User: The target is the probable L-asparaginase (ansA) of Deinococcus radiodurans.

Target sequence: MPASLPRLALIHTGGTIASRPSPDGRGLTPQTPPALPGLEGVQVSEHQPFNLPSPHVTPAHMQQLAHLIEQLAGGHDAVVVTHGTDTLEETAFFLHLCLPAGLPVVLTGSMRHAEEVSWDGPGNLLDAAQVALCPQTAGRGPLVVFGGDIFDARTVTKVHTSAVDAFGGYPGPIGRIDRTAAGPQVHYFARPEPRPTFRPVTLERRVEILYAYAGWQGEGYAGALERADGLVIAALGTGNLPPELLPLIAATDKPVVLATRTHAGPILPVYGYAGGGATLVEAGAIPASFLNAHKARLLLLVLLNLGASREDIRRVFTQGVF

Starting binder: SDETLRQLIWEAIFLIWQALELLDKGDPQTAIKMLQEALDTAQDAISEAEELGNPELIEYAKWLVDLAQELLEEARQRLE

Predicted starting complex, target first:
């Protein structure tokens, strides 16, 4: 084998792609990671820092993964990560925030397990590897590849509980991979963008999420604020809340970030009624831009662990330093 | 002081971000100036973090120095 062959690190973390029905019929349990389907002329190293269903993955696991990827960077041309789909988008966004540029990192998983008809594991895994090794991927941050779509880590989200094409987001994929008789073809619809490189040493700060709904009067807000170093609220529409929240937000110097419970679109603080987004921002709330609540939580967590002031946090979110 | 350290770290972060945007826009000359300022600021942050004995922020400030140096090298290559 020539010494100049591409070197791919394949990192398994768990999920349905690494699961099988248990022998006792009680459901899927973690098992041996899937083999990479035939990828000729590539040297593959395999790693398994943990083997977890994605609901068990924490920011500490995401940081462990980031450290492993940094350790592998000097010896590899690309990284593929297999991950359960429920929190895959959070891990992808954490890596986007915290890894240096230069080494392609592609995350994927599957909606079906190996014993299902037309299971999607092998296709997603091969697509992820081929995207990760594609020259046009160089200089891009971590990507999610799923069902032939290539997604930006900032915007990708799981939009369906069970469909094989479960991933989407606003504004949508940034590229595609298609198989042809001449081999895989990767097409990007957007150019690479700058991204931050935050690097917290610990993740001991606390960020809690509250979810707004019709008739909410701030139940749980005081307790969450007391326990947390900052809050994210999944607010209504463009960033509006019931009027009871306005004096509560005005009364704290802790960061309170407004995301939306709406599926897509940025926070637009334009309403002037009590609890309207303009009044909340005037009172000190921080609009989350286009980040959903759980990505806004991860960003806030990273910033707090780096000692960011409330003004630093506002600047990051409003200037798009993510 | 803790506030001085925080200000140095976050100034370095924002200078690096501004430099990245300038590189993306094809202005490596201005990016080099920003990155040199970021490097100097991050080096000051190391000194401040060491005096305060904050190992998390010492490690991060050292990492910011390494990042600024790497980006400086990249920016200078784009001029050549």
């Amino acid at each position: 084998m020539p010494a100049s062959l591409p070197r791919l690190a394949l990192i398994h973390t768990g999920g349905t792609i690494a699961s099988r029905p248990s022998p006792d019929g009680r459901g899927l349990t973690p098992q041996t990671p899937p083999a990479l389907p035939g990828l000729e002329g590539v040297q593959v190293s395999e790693h398994q820092p943990f083997n977890l269903p994605s609901p068990h993955v924490t920011p500490a696991h995401m940081q462990q993964l980031a450290h492993l990827i940094e350790q592998l960077a000097g010896g590899h041309d690309a990284v593929v990560v297999t991950h359960g789909t429920d929190t895959l988008e959070e891990t992808a966004f954490f890596l986007h925030l915290c890894l240096p540029a230069g080494l392609p990192v592609v995350l994927t998983g599957s909606m079906r397990h190996a014993e299902e008809v037309s299971w999607d594991g092998p296709g997603n895994l091969l697509d992820a590897a081929q995207v990760a090794l594609c020259p046009q991927t160089a200089g891009r941050g971590p990507l999610v590849v799923f069902g032939g779509d290539i997604f930006d880590a900032r915007t990708v989200t799981k939009v369906h509980t069970s469909a094989v094409d479960a991933f989407g987001g606003y504004p949508g994929p940034i590229g595609r991979i298609d198989r042809t008789a001449a081999g895989p073809q990767v097409h990007y619809f957007a150019r690479p963008e700058p991204r931050p490189t935050f690097r917290p040493v610990t993740l001991e700060r606390r960020v809690e999420i509250l979810y707004a709904y019709a008739g909410w009067q701030g139940e749980g807000y005081a307790g969450a604020l007391e326990r947390a170093d900052g809050l994210v609220i999944a607010a209504l529409g463009t960033g509006n809340l019931p009027p009871e929240l306005l004096p509560l937000i005005a009364a704290t110097d802790k960061p309170v970030v407004l995301a939306t419970r709406t599926h897509a679109g940025p926070i637009l603080p334009v309403y002037g009624y009590a609890g309207g987004g303009a009044t909340l921002v005037e009172a000190g709330a921080i609009p989350a831009s286009f980040l959903n609540a759980h990505k806004a939580r991860l960003l806030l967590l990273v910033l707090l662990n780096l000692g960011a002031s409330r003004e630093d946090i506002r600047r990051v979110f409003t200037q798009g330093v993510f | 002081s803790d506030e001085t350290l925080r200000q140095l770290i976050w100034e370095a972060i924002f200078l690096i971000w501004q430099a990245l945007e300038l590189l993306d826009k094809g202005d490596p000359q201005t990016a080099i100036k920003m990155l040199q300022e970021a490097l100097d600021t991050a080096q000051d942050a190391i000194s401040e973090a060491e005096e305060l004995g904050n190992p998390e922020l010492i490690e991060y400030a050292k990492w910011l120095v390494d990042l600024a140096q790497e980006l400086l090298e990249e920016a200078r290559q784009r001029l050549e």

Model: All structures and binding effects here are computed predictions, not experimental measurements.

User: The first candidate mutates binder helix 1: I to F at position 13, W to L at 17 and E to R at 21. How does it fare?

Model: It ranks far worse, so the starting binder remains the current lead. W17 originally rests against target P194, R195, P196 and V321, while I13 and E21 only graze the target. A smaller leucine may cover that patch poorly, but the mutant cannot be placed reliably, and no single mutation can be blamed.

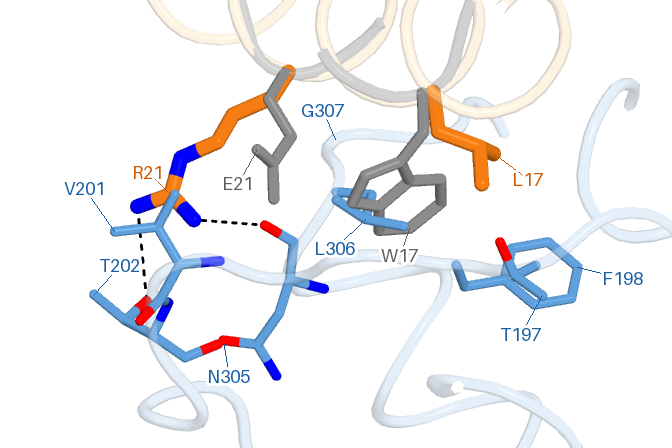
W to L at 17 and E to R at 21, with the old binder overlaid on the new pose, old side chains gray, new ones orange, and target residues including F198, V201 and L306 blue. Each close-up shows one of several predicted models, with close polar atoms joined by dashes; the text goes by what most predictions agree on, which may be fewer bonds.

User: What about Q to E at position 18?

Model: This is predicted to be tolerated, leaving the current lead unchanged. A faint contact with target R315 becomes a salt bridge, but binder R6 loses its bonds to target S309 and D312, possibly cancelling the benefit.

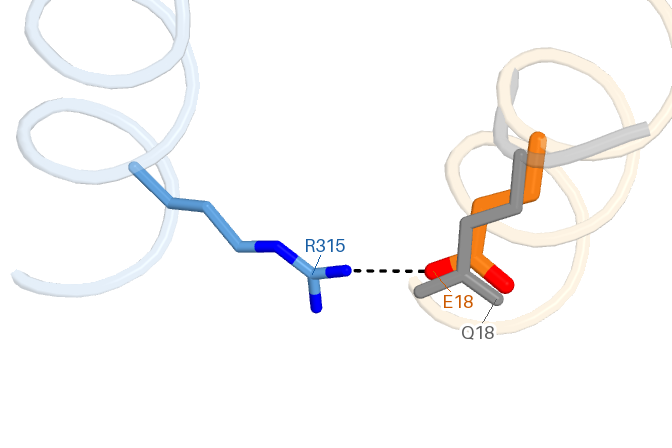
Q to E at 18, beside target R315.

User: And F to M at position 14, with E to T at 56 and L to T at 67 in helix 3?

Model: The set is predicted to be severely damaging and is dropped. In the current lead, F14 lies against target R315, V316 and V321, E56 hydrogen-bonds to target T202, and L67 skims target T197. Losing the ring or the hydrogen bond could matter, but the mutant's placement is too uncertain to tell.

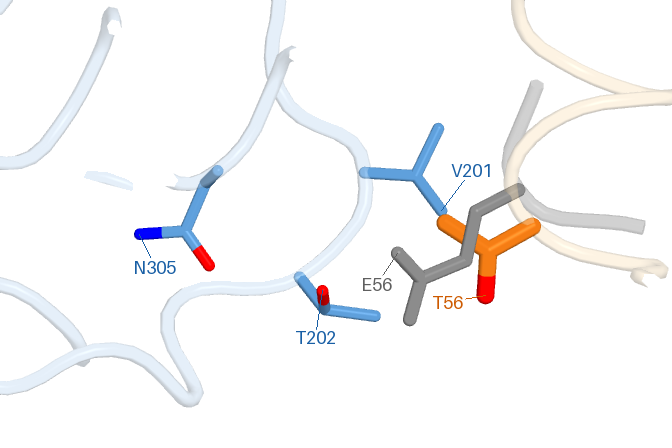
E to T at 56, with target V201, T202 and N305.

User: How about W to Y at position 17, Q to E at 18 and L to M at 67?

Model: This candidate ranks slightly better and becomes the current lead. Y17 retains target R195, P196 and V321, suggesting that a smaller aromatic ring suffices. E18 pairs with target R315, M67 stays marginal, and binder Y60 gains a hydrogen bond to the backbone of target T197. The credit belongs to the combination.

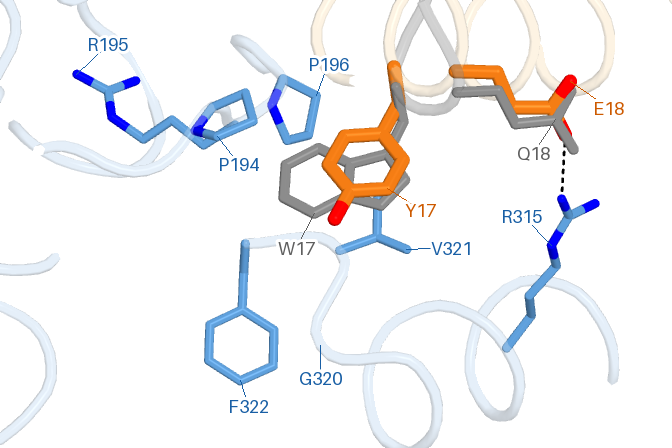
W to Y at 17 and Q to E at 18, with target R195, P196, R315 and V321.

User: What follows from R to T at position 6, D to E at 24 and W to D at 63?

Model: It ranks worse and is set aside. T6 still meets target G307, but the longer E24 loses the salt bridge to target R191 and the contact with P194. D63 forms a salt bridge with target R199, where tryptophan lay across T197 and R199. That charge pair may not repay the lost packing, though the mutations' effects cannot be separated.

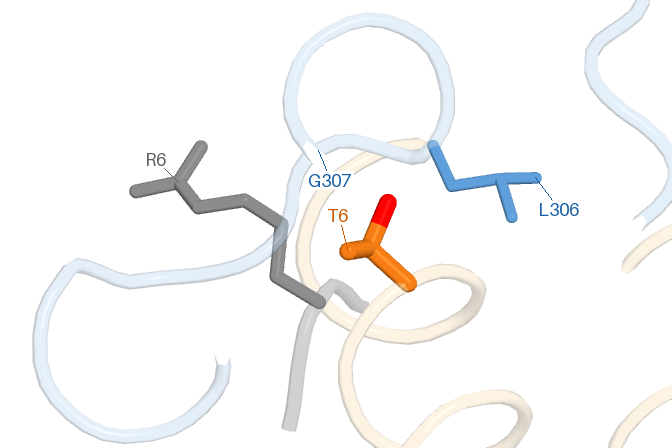
R to T at 6, near target L306 and G307.

User: Consider I to W at position 9, W to M at 10, Y to K at 17 and E to Y at 59.

Model: These are predicted to be highly damaging, and none is kept. I9 and E59 contribute little contact, but W10 nestles among target F198, L303, A308 and D312 and hydrogen-bonds to the backbone of L306. Removing the rings of both W10 and Y17 plausibly strips away key anchors, although no dependable complex emerges to confirm it.

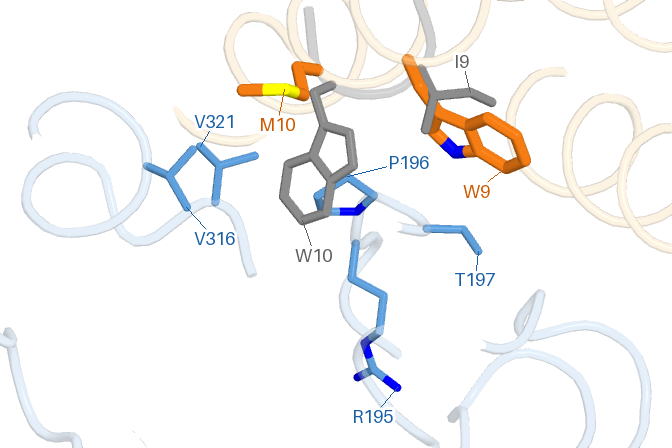
W to M at 10 and I to W at 9, with the old binder overlaid on the new pose near target P196, T197, V316 and V321.

User: What about I to F at position 13, Y to L at 17, E to R at 21 and M to Y at 67?

Model: The combination is predicted to be slightly advantageous and takes over as the current lead. F13 presses against target P196 and F198, where isoleucine hardly reached. L17 keeps only target V321, R21 and Y67 make glancing contacts, and E18 loses its salt bridge.

The first candidate has the same residues at 13, 17 and 21, differing only at 18 and 67. The surrounding sequence therefore seems to matter greatly, in a way the contacts do not explain.

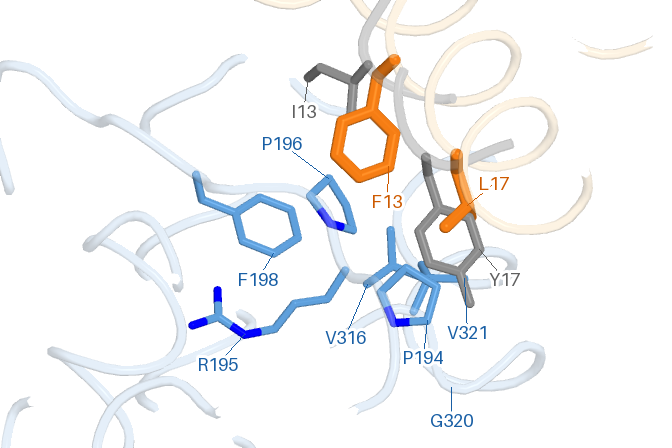
Y to L at 17 and I to F at 13, with target P196, F198 and V321.

User: And E to M at position 70?

Model: The ranking is essentially unchanged, so the current lead stands. Neither side chain at this helix 3 position engages the target consistently.

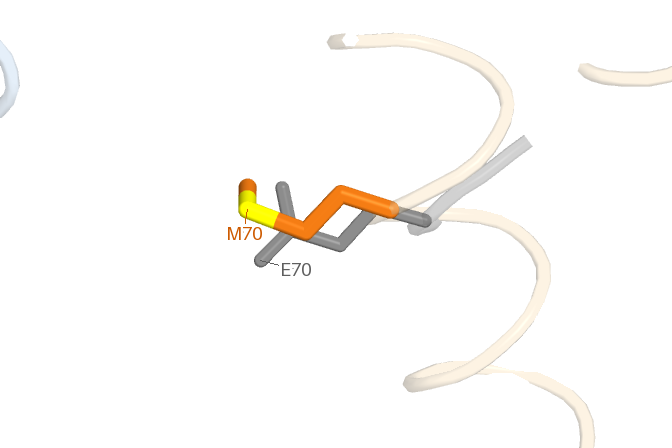
E to M at 70, with no target residue near enough to draw.

User: How do Q to R at position 7 and F to I at 13 fare?

Model: They are predicted to be tolerated, but are not adopted. Position 7 makes no lasting contact either way, and I13 only brushes target P196 and F198, which F13 covered. New contacts from binder R6 to target A308 and S309 may compensate, so the ring at 13 does not appear essential.

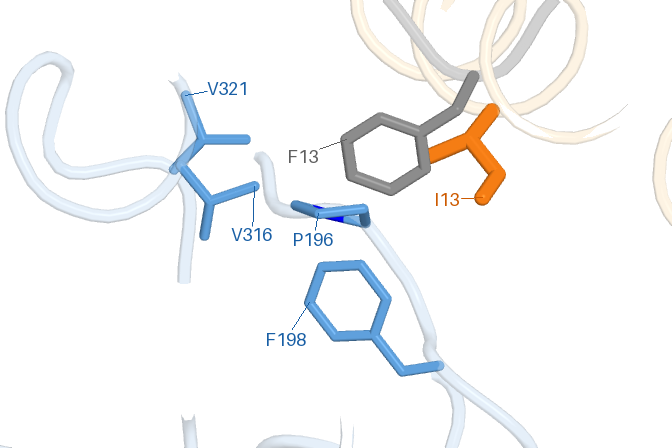
F to I at 13, with target P196, F198, V316 and V321.

User: What happens with R to V at position 21 and Y to M at 60?

Model: The pair ranks far worse and is discarded. R21 is peripheral, whereas Y60 sits against target F198, R199 and L306 and hydrogen-bonds to the backbone of T197. Methionine has neither ring nor hydroxyl, making it the likelier cause, but that mutation is not isolated and the new binding arrangement is unresolved.

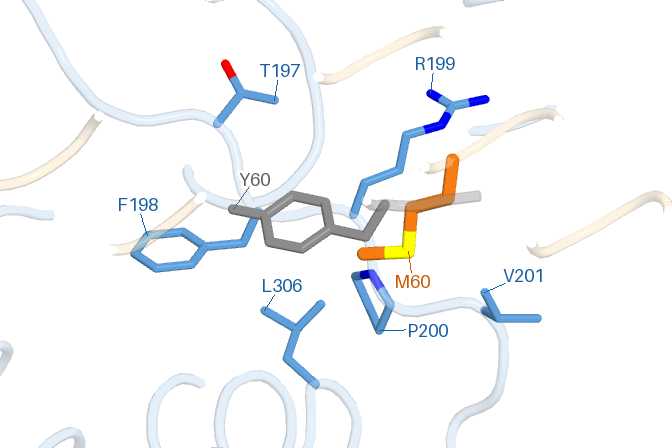
Y to M at 60, with target T197, F198, R199 and L306.

User: And Q to R at position 7, L to Y at 17 and K to E at 62?

Model: This is predicted to be advantageous and becomes the current lead. Y17 regains target R195 and P196, which leucine missed, while binder F13 and F14 both pick up target V321. Positions 7 and 62 stay out of the interface. Aromatic rings stack well on proline, so Y17 is a plausible source of the gain, though the charge changes could contribute.

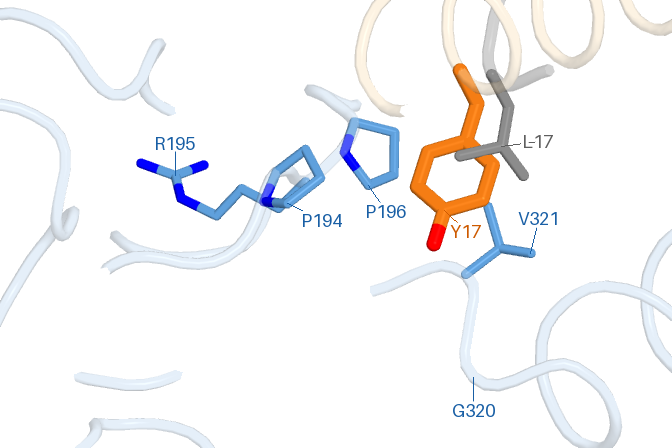
L to Y at 17, with target R195, P196 and V321.

User: What does Y to F at position 67 do?

Model: It ranks slightly better and is carried forward. Y67 grazes target R195, while F67, lacking the hydroxyl, has no persistent target contact. The contacts do not account for this small gain.

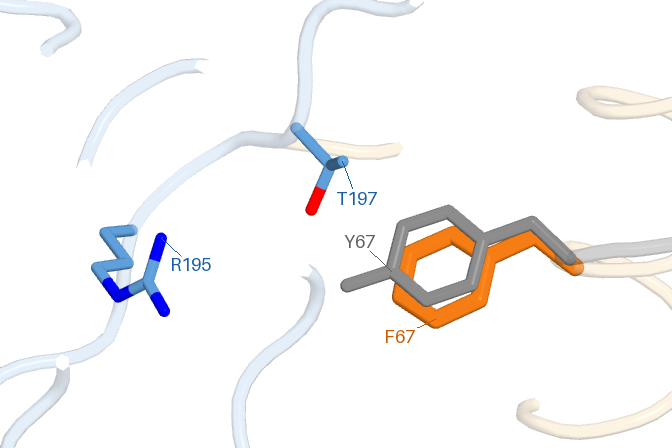
Y to F at 67, near target R195 and T197.

User: How about W to Y at position 10, E to I at 56 and W to Q at 63?

Model: Together they are predicted to be strongly damaging, so the current lead stays. No trustworthy placement emerges. Tyrosine may not reproduce W10's fit or its hydrogen bond to target L306, isoleucine cannot replace E56's bond to target T202, and glutamine offers target T197 and R199 less surface than W63. Any of these could contribute.

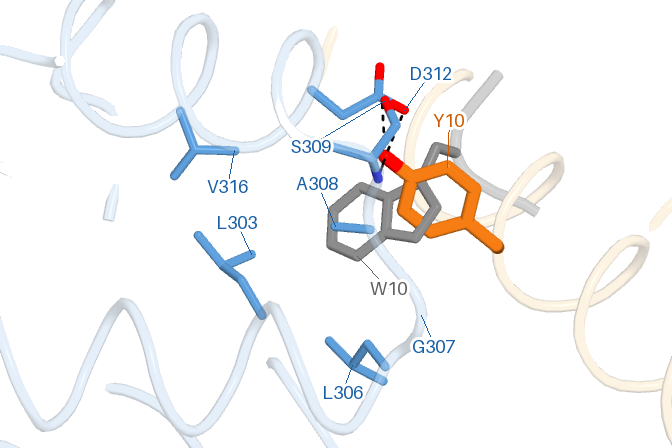
W to Y at 10, with target L303, L306, A308 and D312.

User: Consider R to Q at position 21, D to E at 24 and F to M at 67.

Model: This candidate ranks about level and is not retained. Position 21 still skims target P194. E24 keeps its contact with that proline but loses the salt bridge to target R191. Meanwhile M67 reaches target P196 and T197, and E18 pairs with target R315 again, so gains and losses may balance.

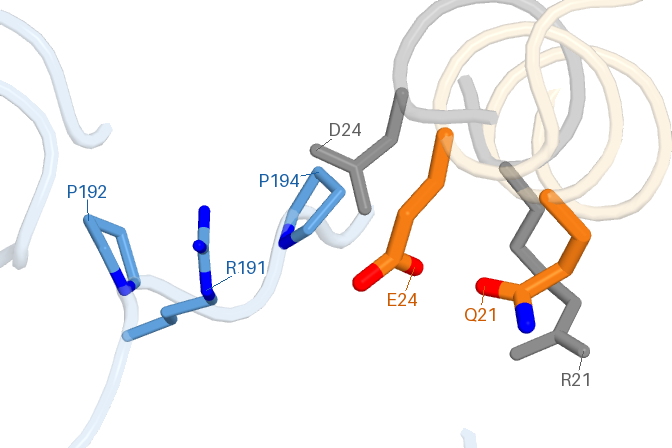
D to E at 24 and R to Q at 21, with target R191, P192 and P194.

User: And L to H at position 20?

Model: The mutation is predicted to be slightly advantageous and is kept. L20, on helix 1, only brushes target P194 and R195, whereas H20 settles against P194. Its flat ring probably suits the proline surface better.

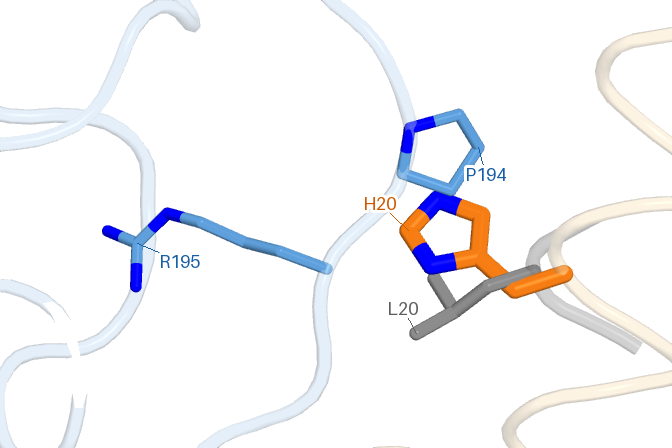
L to H at 20, beside target P194 and R195.

User: Which design is best overall?

Model: The candidate with H20 ranks far better than the start, and its interface is predicted with confidence. Its other differences from the start are R7, F13, Y17, E18, R21, E62 and F67.

Its sequence: SDETLRRLIWEAFFLIYEAHRLLDKGDPQTAIKMLQEALDTAQDAISEAEELGNPELIEYAEWLVDFAQELLEEARQRLE

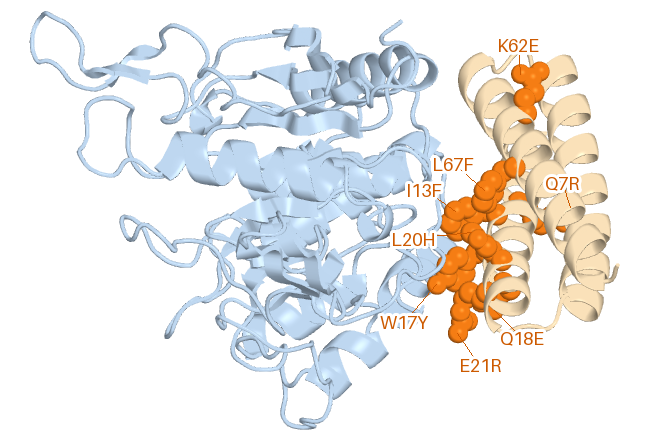
The whole final complex, with the target pale blue, the binder pale orange and side chains that differ from the start as orange spheres.

User: What does this target want from a binder?

Model: The predictions favor an aromatic face spanning helices 1 and 3. Binder W10 and Y60 both cover target F198 and L306, and hydrogen-bond to the target backbone at L306 and T197 respectively. F14 meets target R315, V316 and V321, while W63 lies across target T197 and R199.

Along the target's P194 to F198 loop, the predictions favor rings: tyrosine at binder position 17, histidine at 20 and, less strictly, phenylalanine at 13. At the edges, binder D24 pairs with target R191, which glutamate fails to do in either candidate carrying it, and E56 rests against target V201.

Avoid replacing the aromatics at 10, 14, 60 and 63. Every candidate that does so ranks worse, although each also carries other mutations. A new salt bridge to target R315 or R199 is no guarantee of better predicted binding.